The target was the YtkA-like domain-containing protein of Methylocystis, in a sequence that may represent one domain of it, and its partner was an 82-residue minibinder.

Target sequence: MPKKHMQLARGALLALLLFDAGQARAAIDDYTFELVQSALKRGQGVIDVRLIHKPDGKLVSDAVIFAIRLDMAPDGMEAMTSAIESTRASQPGLYRFKVDLTDEGRWRVSLAAKLQGEIGTLQNRLVFRVTR

Starting binder: MSDDTFTVEEVEINGEEYTFYIQGDEVIVQKADKDDPDKIYSILFSLEDDDTFPERSDGASKEQFKENIEEIYEVIREYKSR

Predicted complex (target, then binder):
């Protein structure tokens, strides 16, 4: 656990660490959710996501997802939302939701989570297709 | 303390078990549905906000926490005072 006053390498840090400010990204950006299902049928269903620490490919099981949204923004219908409910996962690193997929087309699930040991909020948007 | 680890507290409020995940100035509060233990409700609270539902909470969770919201804030404020 890093302490509040963790120090950067001092003298040269400004010139190099500020080079192309795009290099200064938060550690939270090293994580991503991946959708397990690529397609679902219309009606009530289940989606699963895995949480991955990208640099080492390991699954992360100690996140708390606190906000979720399901809509049809990929088909241009962002205001068309539907029910999505968090459920208790049975496997480490897997996060499960019950969903109600009211229409065929492309859907997006949006997630916000806090991760053990990381400052900030992980936010991802994942797209999948719903068919008849 | 700018500690980035969760402190986890389990609290019973009016016969229901709540889990509080405390990280810095933020608190996630979770509970299971009374009838379906696999169904989970969560809301992120900030210790900076008083007595209102956060903008990022979903509607189903807001409904589930509504009757105990004052007690939930009492727990949050007690932790803040430490």
């Amino acid at each position: 656990m890093p302490k509040k006053h963790m120090q950067l390498a001092r003298g040269a840090l400004l010139a190099l660490l500020l080079f192309d400010a795009g290099q200064a990204r938060a550690a939270i950006d090293d994580y991503t959710f991946e959708l397990v299902q690529s397609a679902l049928k219309r009606g009530q269903g289940v989606i699963d996501v895995r949480l991955i620490h990208k640099p080492d490919g390991k699954l992360v099981s100690d996140a708390v997802i606190f906000a979720i949204r399901l809509d049809m923004a990929p088909d241009g219908m962002e205001a068309m939302t539907s029910a999505i409910e968090s459920t208790r996962a049975s496997q480490p690193g897997l996060y499960r939701f019950k969903v109600d997929l009211t229409d065929e087309g492309r859907w997006r699930v949006s997630l916000a989570a806090k991760l053990q040991g990381e400052i900030g909020t992980l936010q991802n948007r994942l797209v999948f297709r719903v068919t008849r | 303390m700018s500690d980035d680890t969760f402190t986890v507290e389990e609290v019973e409020i009016n016969g229901e078990e709540y889990t509080f995940y405390i990280q810095g100035d933020e608190v996630i509060v979770q509970k299971a549905d009374k009838d379906d233990p696999d169904k989970i409700y969560s809301i992120l609270f900030s210790l900076e906000d008083d007595d209102t539902f956060p903008e990022r909470s979903d509607g189903a969770s807001k409904e589930q926490f509504k009757e105990n919201i004052e007690e939930i804030y009492e727990v949050i404020r007690e932790y803040k005072s430490r």

The site spanned strands and loops of the target. The strands supplied nonpolar side chains such as V64 and F66, along with the charged E85, K98 and K114, while the loops supplied T87, R88 and the stretch from Q116 to G120. All structures and binding outcomes described here came from computation, and none from measurement. Each variant was built on the working design, the best binder up to that point, and compared with it.

The first swap was D4S, in a loop near the binder's N-terminus. The aspartate had made a backbone-to-backbone hydrogen bond with target G117 and rested against G117, E118 and I119. The variant was predicted to be a better binder and became the working design. Serine gave up I119 but kept the other contacts and added a hydrogen bond to the G117 backbone. That bond may have helped, as may the removal of a negative charge beside the target's acidic E118.

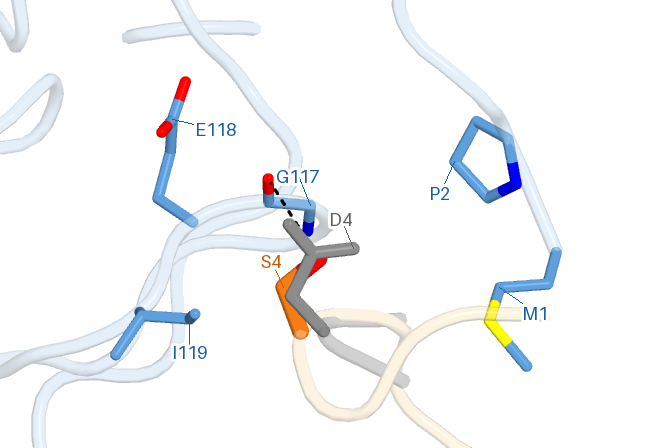
D4S, with the old side chain in gray, the new one in orange and target residues, including G117, E118 and I119, in blue. Each close-up shows one of several predicted models, with close polar atoms joined by dashes; a bond that most other predictions lack is treated as absent in the text.

S4Y+R56V replaced that serine, with its bonds to target G117, and a loop arginine that only grazed target A67. Predicted recognition of the target was about equal, and the working design stood. Tyrosine kept the backbone pairing, lost the extra hydrogen bond and reached I119, while the valine made no lasting contact. The extra bond therefore seemed dispensable, perhaps because broader packing offset it or because shedding the charge had mattered more, though the second swap blurred the comparison.

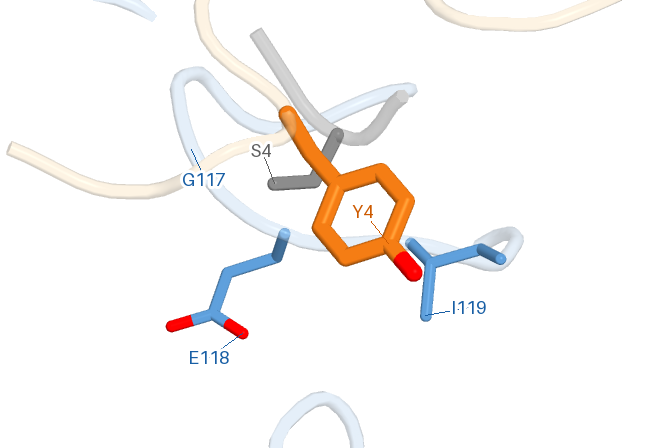
S4Y beside target G117, E118 and I119.

F53Y+R56K altered two binder loop residues: F53, which had no persistent contact with the target, and R56, which brushed target A67. Modelled binding was essentially unchanged, and neither swap was kept. The binder shifted its pose, yet the tyrosine stayed clear of the target and the lysine merely brushed A67 in turn.

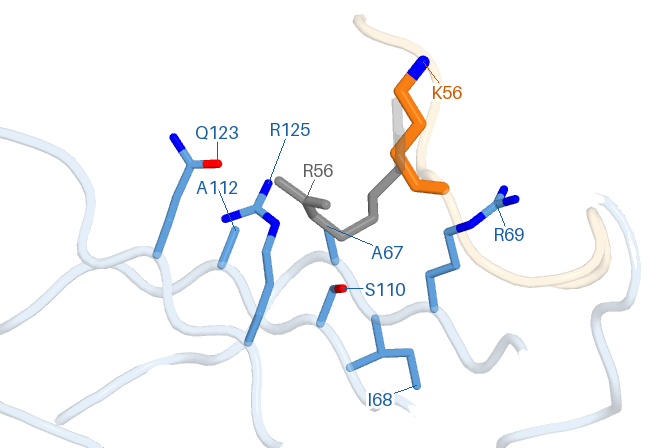
R56K with nearby target residues, including A67, I68 and R69.

Y21D put an acid on the binder's second strand, where the tyrosine had packed against target V64. Carrying this swap, the binder was expected to attach far less firmly, and the tyrosine was retained. The variant could not be placed on the target with confidence, so its contacts were unknown. Aspartate probably failed to cover the valine as the ring had, and brought a charge that would be costly to bury against a nonpolar surface.

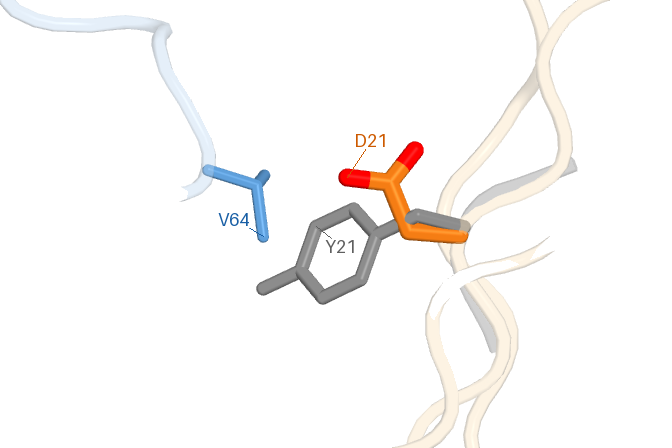
Y21D near target V64, with the variant superimposed on the earlier design's pose.

T5D returned to the binder's N-terminal loop, where the threonine had only skimmed target Q116 and G117. The variant was a better binder in the prediction and took over as the working design, now carrying D4S+T5D. The aspartate formed a hydrogen bond with Q116. A carboxylate is a good acceptor for a glutamine amide, and turning a glancing contact into a defined bond was the likely source of the gain.

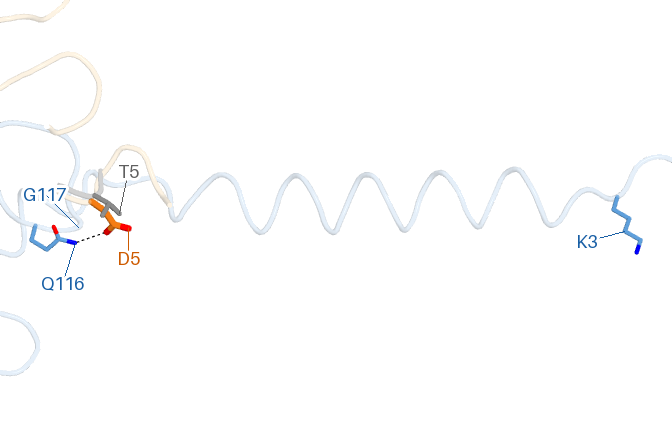
T5D with target K3, Q116 and G117.

I28V+K39T changed two separate parts of the interface. I28, on the binder's third strand, had packed against target V64, F66 and K114, and the loop residue K39 had lain against target E85 in a salt bridge. Computed recognition improved, and both swaps joined the working design. Valine kept all the isoleucine's partners with one carbon fewer. Threonine lost the salt bridge but still lay against E85 and gained a hydrogen bond to target K98; elsewhere, binder S4 came to rest on target I119. A neutral hydroxyl may have suited a spot near both an acid and a lysine better than a positive charge did. Neither swap was tried alone, however, so the credit could not be assigned.

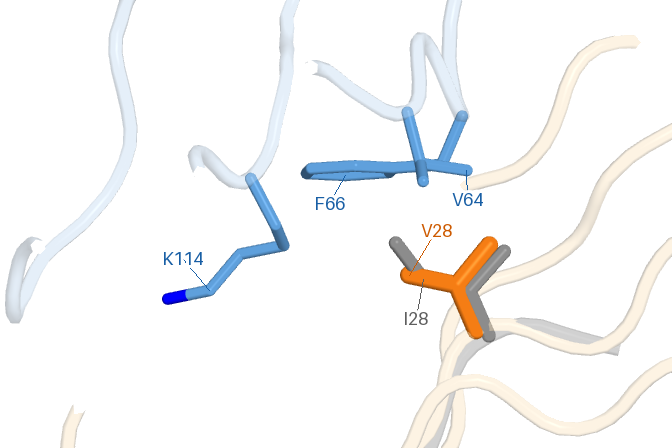
I28V against target V64, F66 and K114.

I40L exchanged isomers on the binder's fourth strand. The isoleucine had paired its backbone with that of target S86 and packed along S86, T87 and R88. Predicted binding was about the same, so isoleucine stayed. Leucine preserved the pairing and the contacts with T87 and R88, losing only the packing on S86. The shared backbone bond apparently mattered more than where the side chain branched.

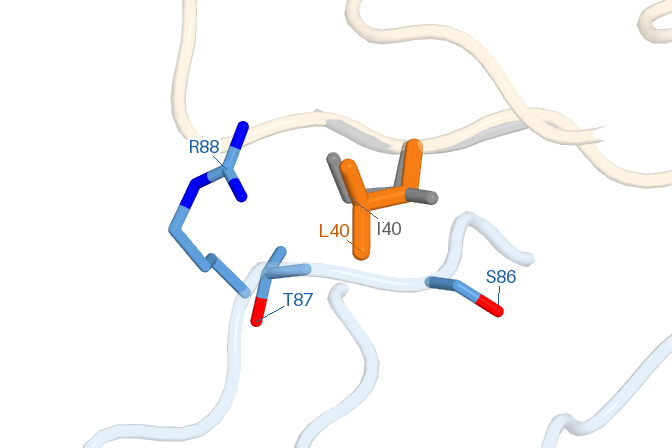
I40L alongside target S86, T87 and R88.

D58P+R77K combined a swap at a loop aspartate that lightly touched target I68 with one in the binder's second helix, away from the interface. The variant was expected to attach about as firmly and was not adopted. Neither new residue held a contact with the target, which suggested that the light touch on I68 had been worth little.

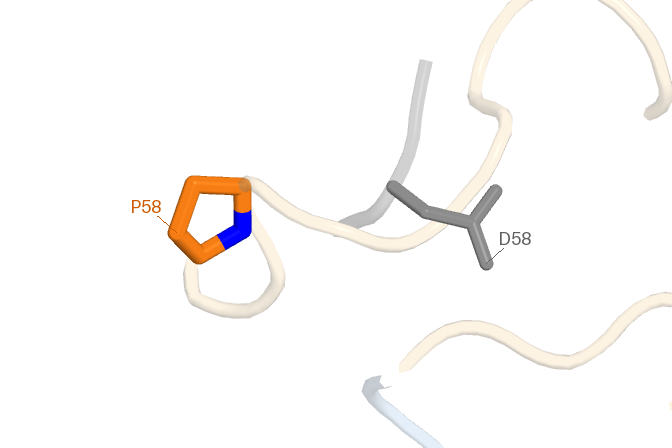
D58P, with the old binder superimposed on the new pose and no target residue near enough to be drawn.

S61E added a negative charge to the binder's first helix, where the serine had no regular partner on the target. The variant was modelled as an equally good binder, and the working design kept its serine. The longer glutamate found no partner either.

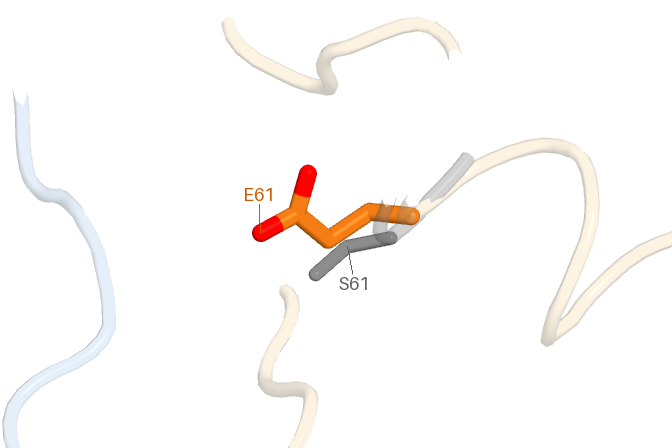
S61E, with the old binder laid over the new pose and no target residue within drawing range.

D58P was then tried alone, again replacing the aspartate at the edge of target I68. Predicted recognition matched that of the working design, which remained in place. This time the proline grazed target F66, A67 and I68. Proline stiffens a loop and offers a nonpolar ring, but these contacts were probably too faint to count.

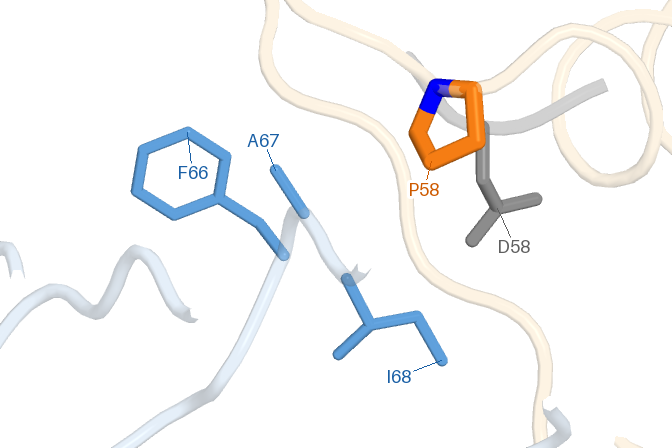
D58P near target F66, A67 and I68.

K62R exchanged one basic residue for another in the binder's first helix, at a position that did not engage the target. Computed binding was practically unchanged, and the swap was dropped. Arginine preserved the charge and likewise made no sustained contact.

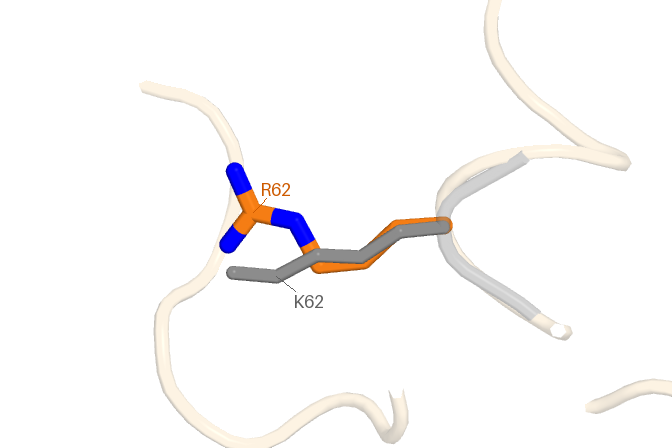
K62R, with no target residue close enough to appear.

S57V+S81T replaced two binder serines, one in a loop and one in the second helix, neither in steady contact with the target. The binder was predicted to hold on with similar firmness, and the pair was set aside. The valine packed against target A67, while the threonine remained uninvolved. A small nonpolar contact at the rim of the site presumably buried too little surface to make a difference.

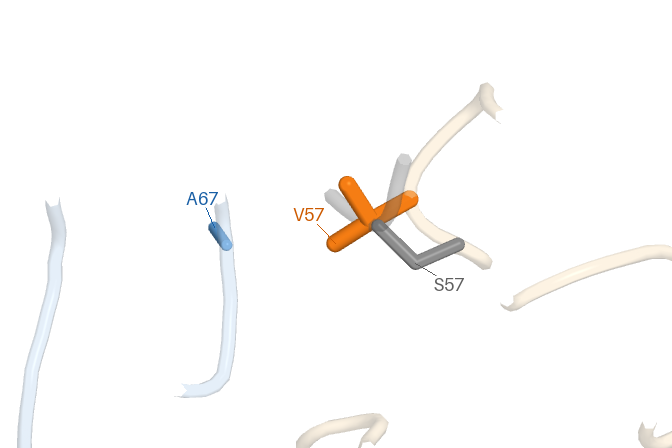
S57V beside target A67.

D3E+Q64E lengthened an acid in the binder's N-terminal loop, which had just reached target I119, and charged a first-helix glutamine that had no target partner. The variant was about as good a binder in the prediction, and neither swap was carried forward. Both glutamates lacked lasting contacts. An acid has little to offer an isoleucine side chain, so the lost touch had probably contributed little.

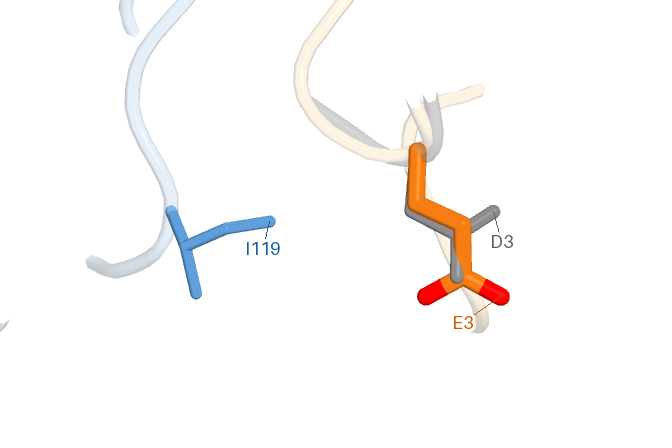
D3E near target I119.

E55V removed a charge from a binder loop position that lay off the interface. Modelled recognition stayed level, and the glutamate was kept. The valine also failed to engage the target, leaving its nonpolar surface with nothing there to cover.

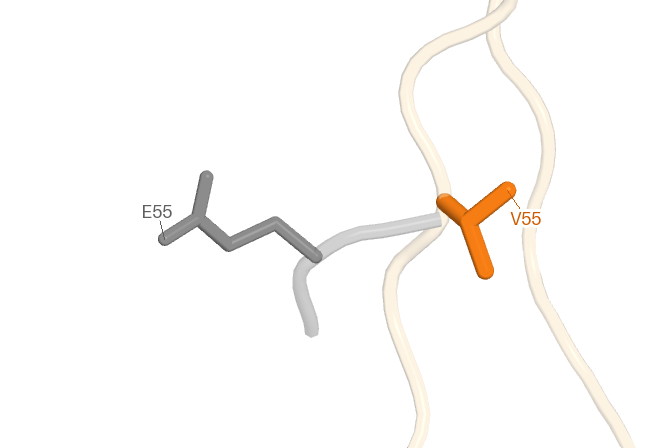
E55V, with the old binder overlaid on the new pose and no target residue near enough to show.

D58S put a small neutral residue in place of the binder aspartate that skimmed target I68. Predicted binding was much as before, and the working design stood. Serine held no contact with the target. With aspartate, proline and serine all faring alike, neither charge nor loop stiffness seemed important here.

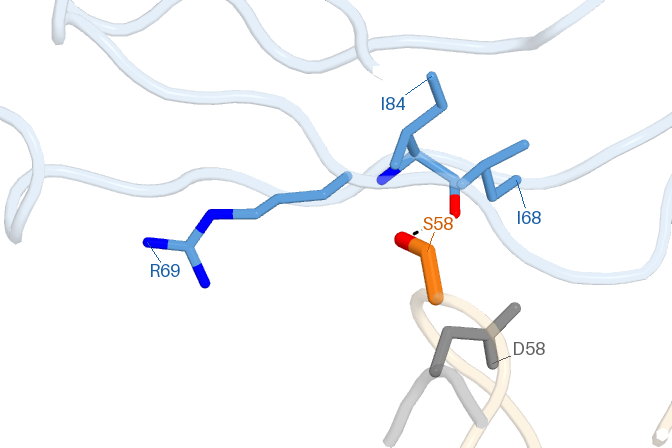
D58S with target I68, R69 and I84.

Q23N shortened an amide side chain on the binder's second strand by one methylene. In the working design, the glutamine had hydrogen-bonded to target K114 and to the backbone of L115 and E118. Carrying asparagine, the binder was expected to attach far less firmly, and the swap was rejected. N23 kept no stable contact with the target, and the bond from binder D5 to target Q116 disappeared too. The amide was the same, so reach was the likely explanation: backbone partners have little freedom to move toward a shorter side chain. The loss at D5 suggested that the glutamine had also helped hold the binder's N-terminal loop against the target.

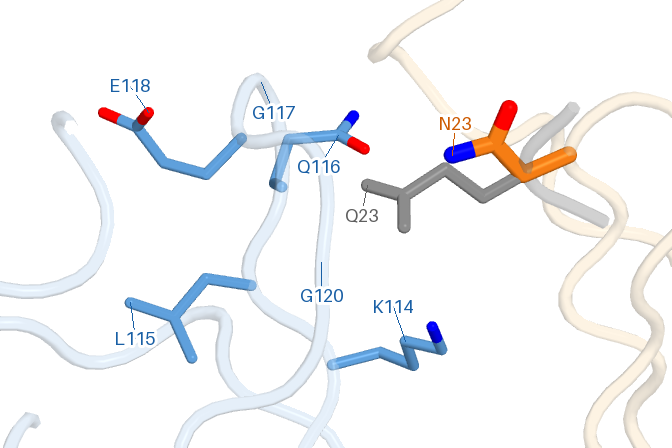
Q23N facing target K114, L115, Q116, G117, E118 and G120.

D38T changed a binder loop residue whose backbone had paired with that of target R88. The variant was predicted to be a comparable binder, and aspartate was retained. Threonine made the same backbone bond, consistent with a contact that did not depend on the acidic side chain.

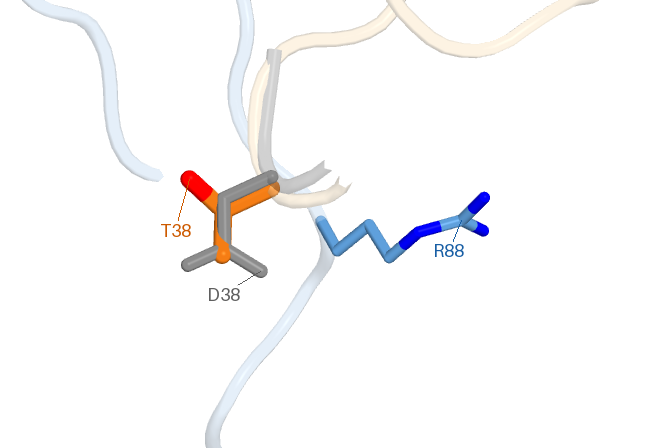
D38T beside target R88.

The best design overall carried D4S+T5D+I28V+K39T. It was predicted to bind far better than the starting binder, and its interface was modelled with confidence.

Final binder: MSDSDFTVEEVEINGEEYTFYIQGDEVVVQKADKDDPDTIYSILFSLEDDDTFPERSDGASKEQFKENIEEIYEVIREYKSR

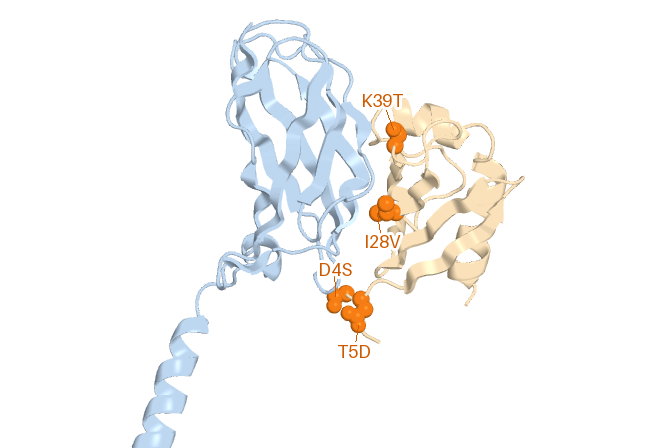
The final complex, with the target in pale blue, the binder in pale orange and the side chains that differ from the start as orange spheres.

The predictions favored a binder that covered the target's V64 and F66 with nonpolar side chains and met the flanking backbone with hydrogen bonds. Binder F6, Y21, V28 and L44 supplied the cover, and valine was large enough at position 28. Along the target's K114 to I119 stretch, the preferred arrangement was a full-length glutamine at binder position 23, a neutral residue such as serine at 4 and an aspartate at 5 to bond with Q116. Binder E26 and D36, never varied, formed salt bridges with target K114 and K98.

On the other flank, binder positions 37, 38 and 40 bonded through their backbones to target R88 and S86, and the swaps tried at 38 and 40 were tolerated. Threonine at 39, favored in combination with V28, bonded to target K98. In the final model, binder Y41 also bonded to target E85, and binder S42 to the backbone of target I65.

What the predictions most disfavored was replacing the ring at binder position 21 with an acid or shortening the glutamine at 23, and an acid at 4 was also less suitable than serine. The swaps tried in the binder's helices and in its loop from 53 to 58 brought no predicted gain, even when they added a contact at the rim.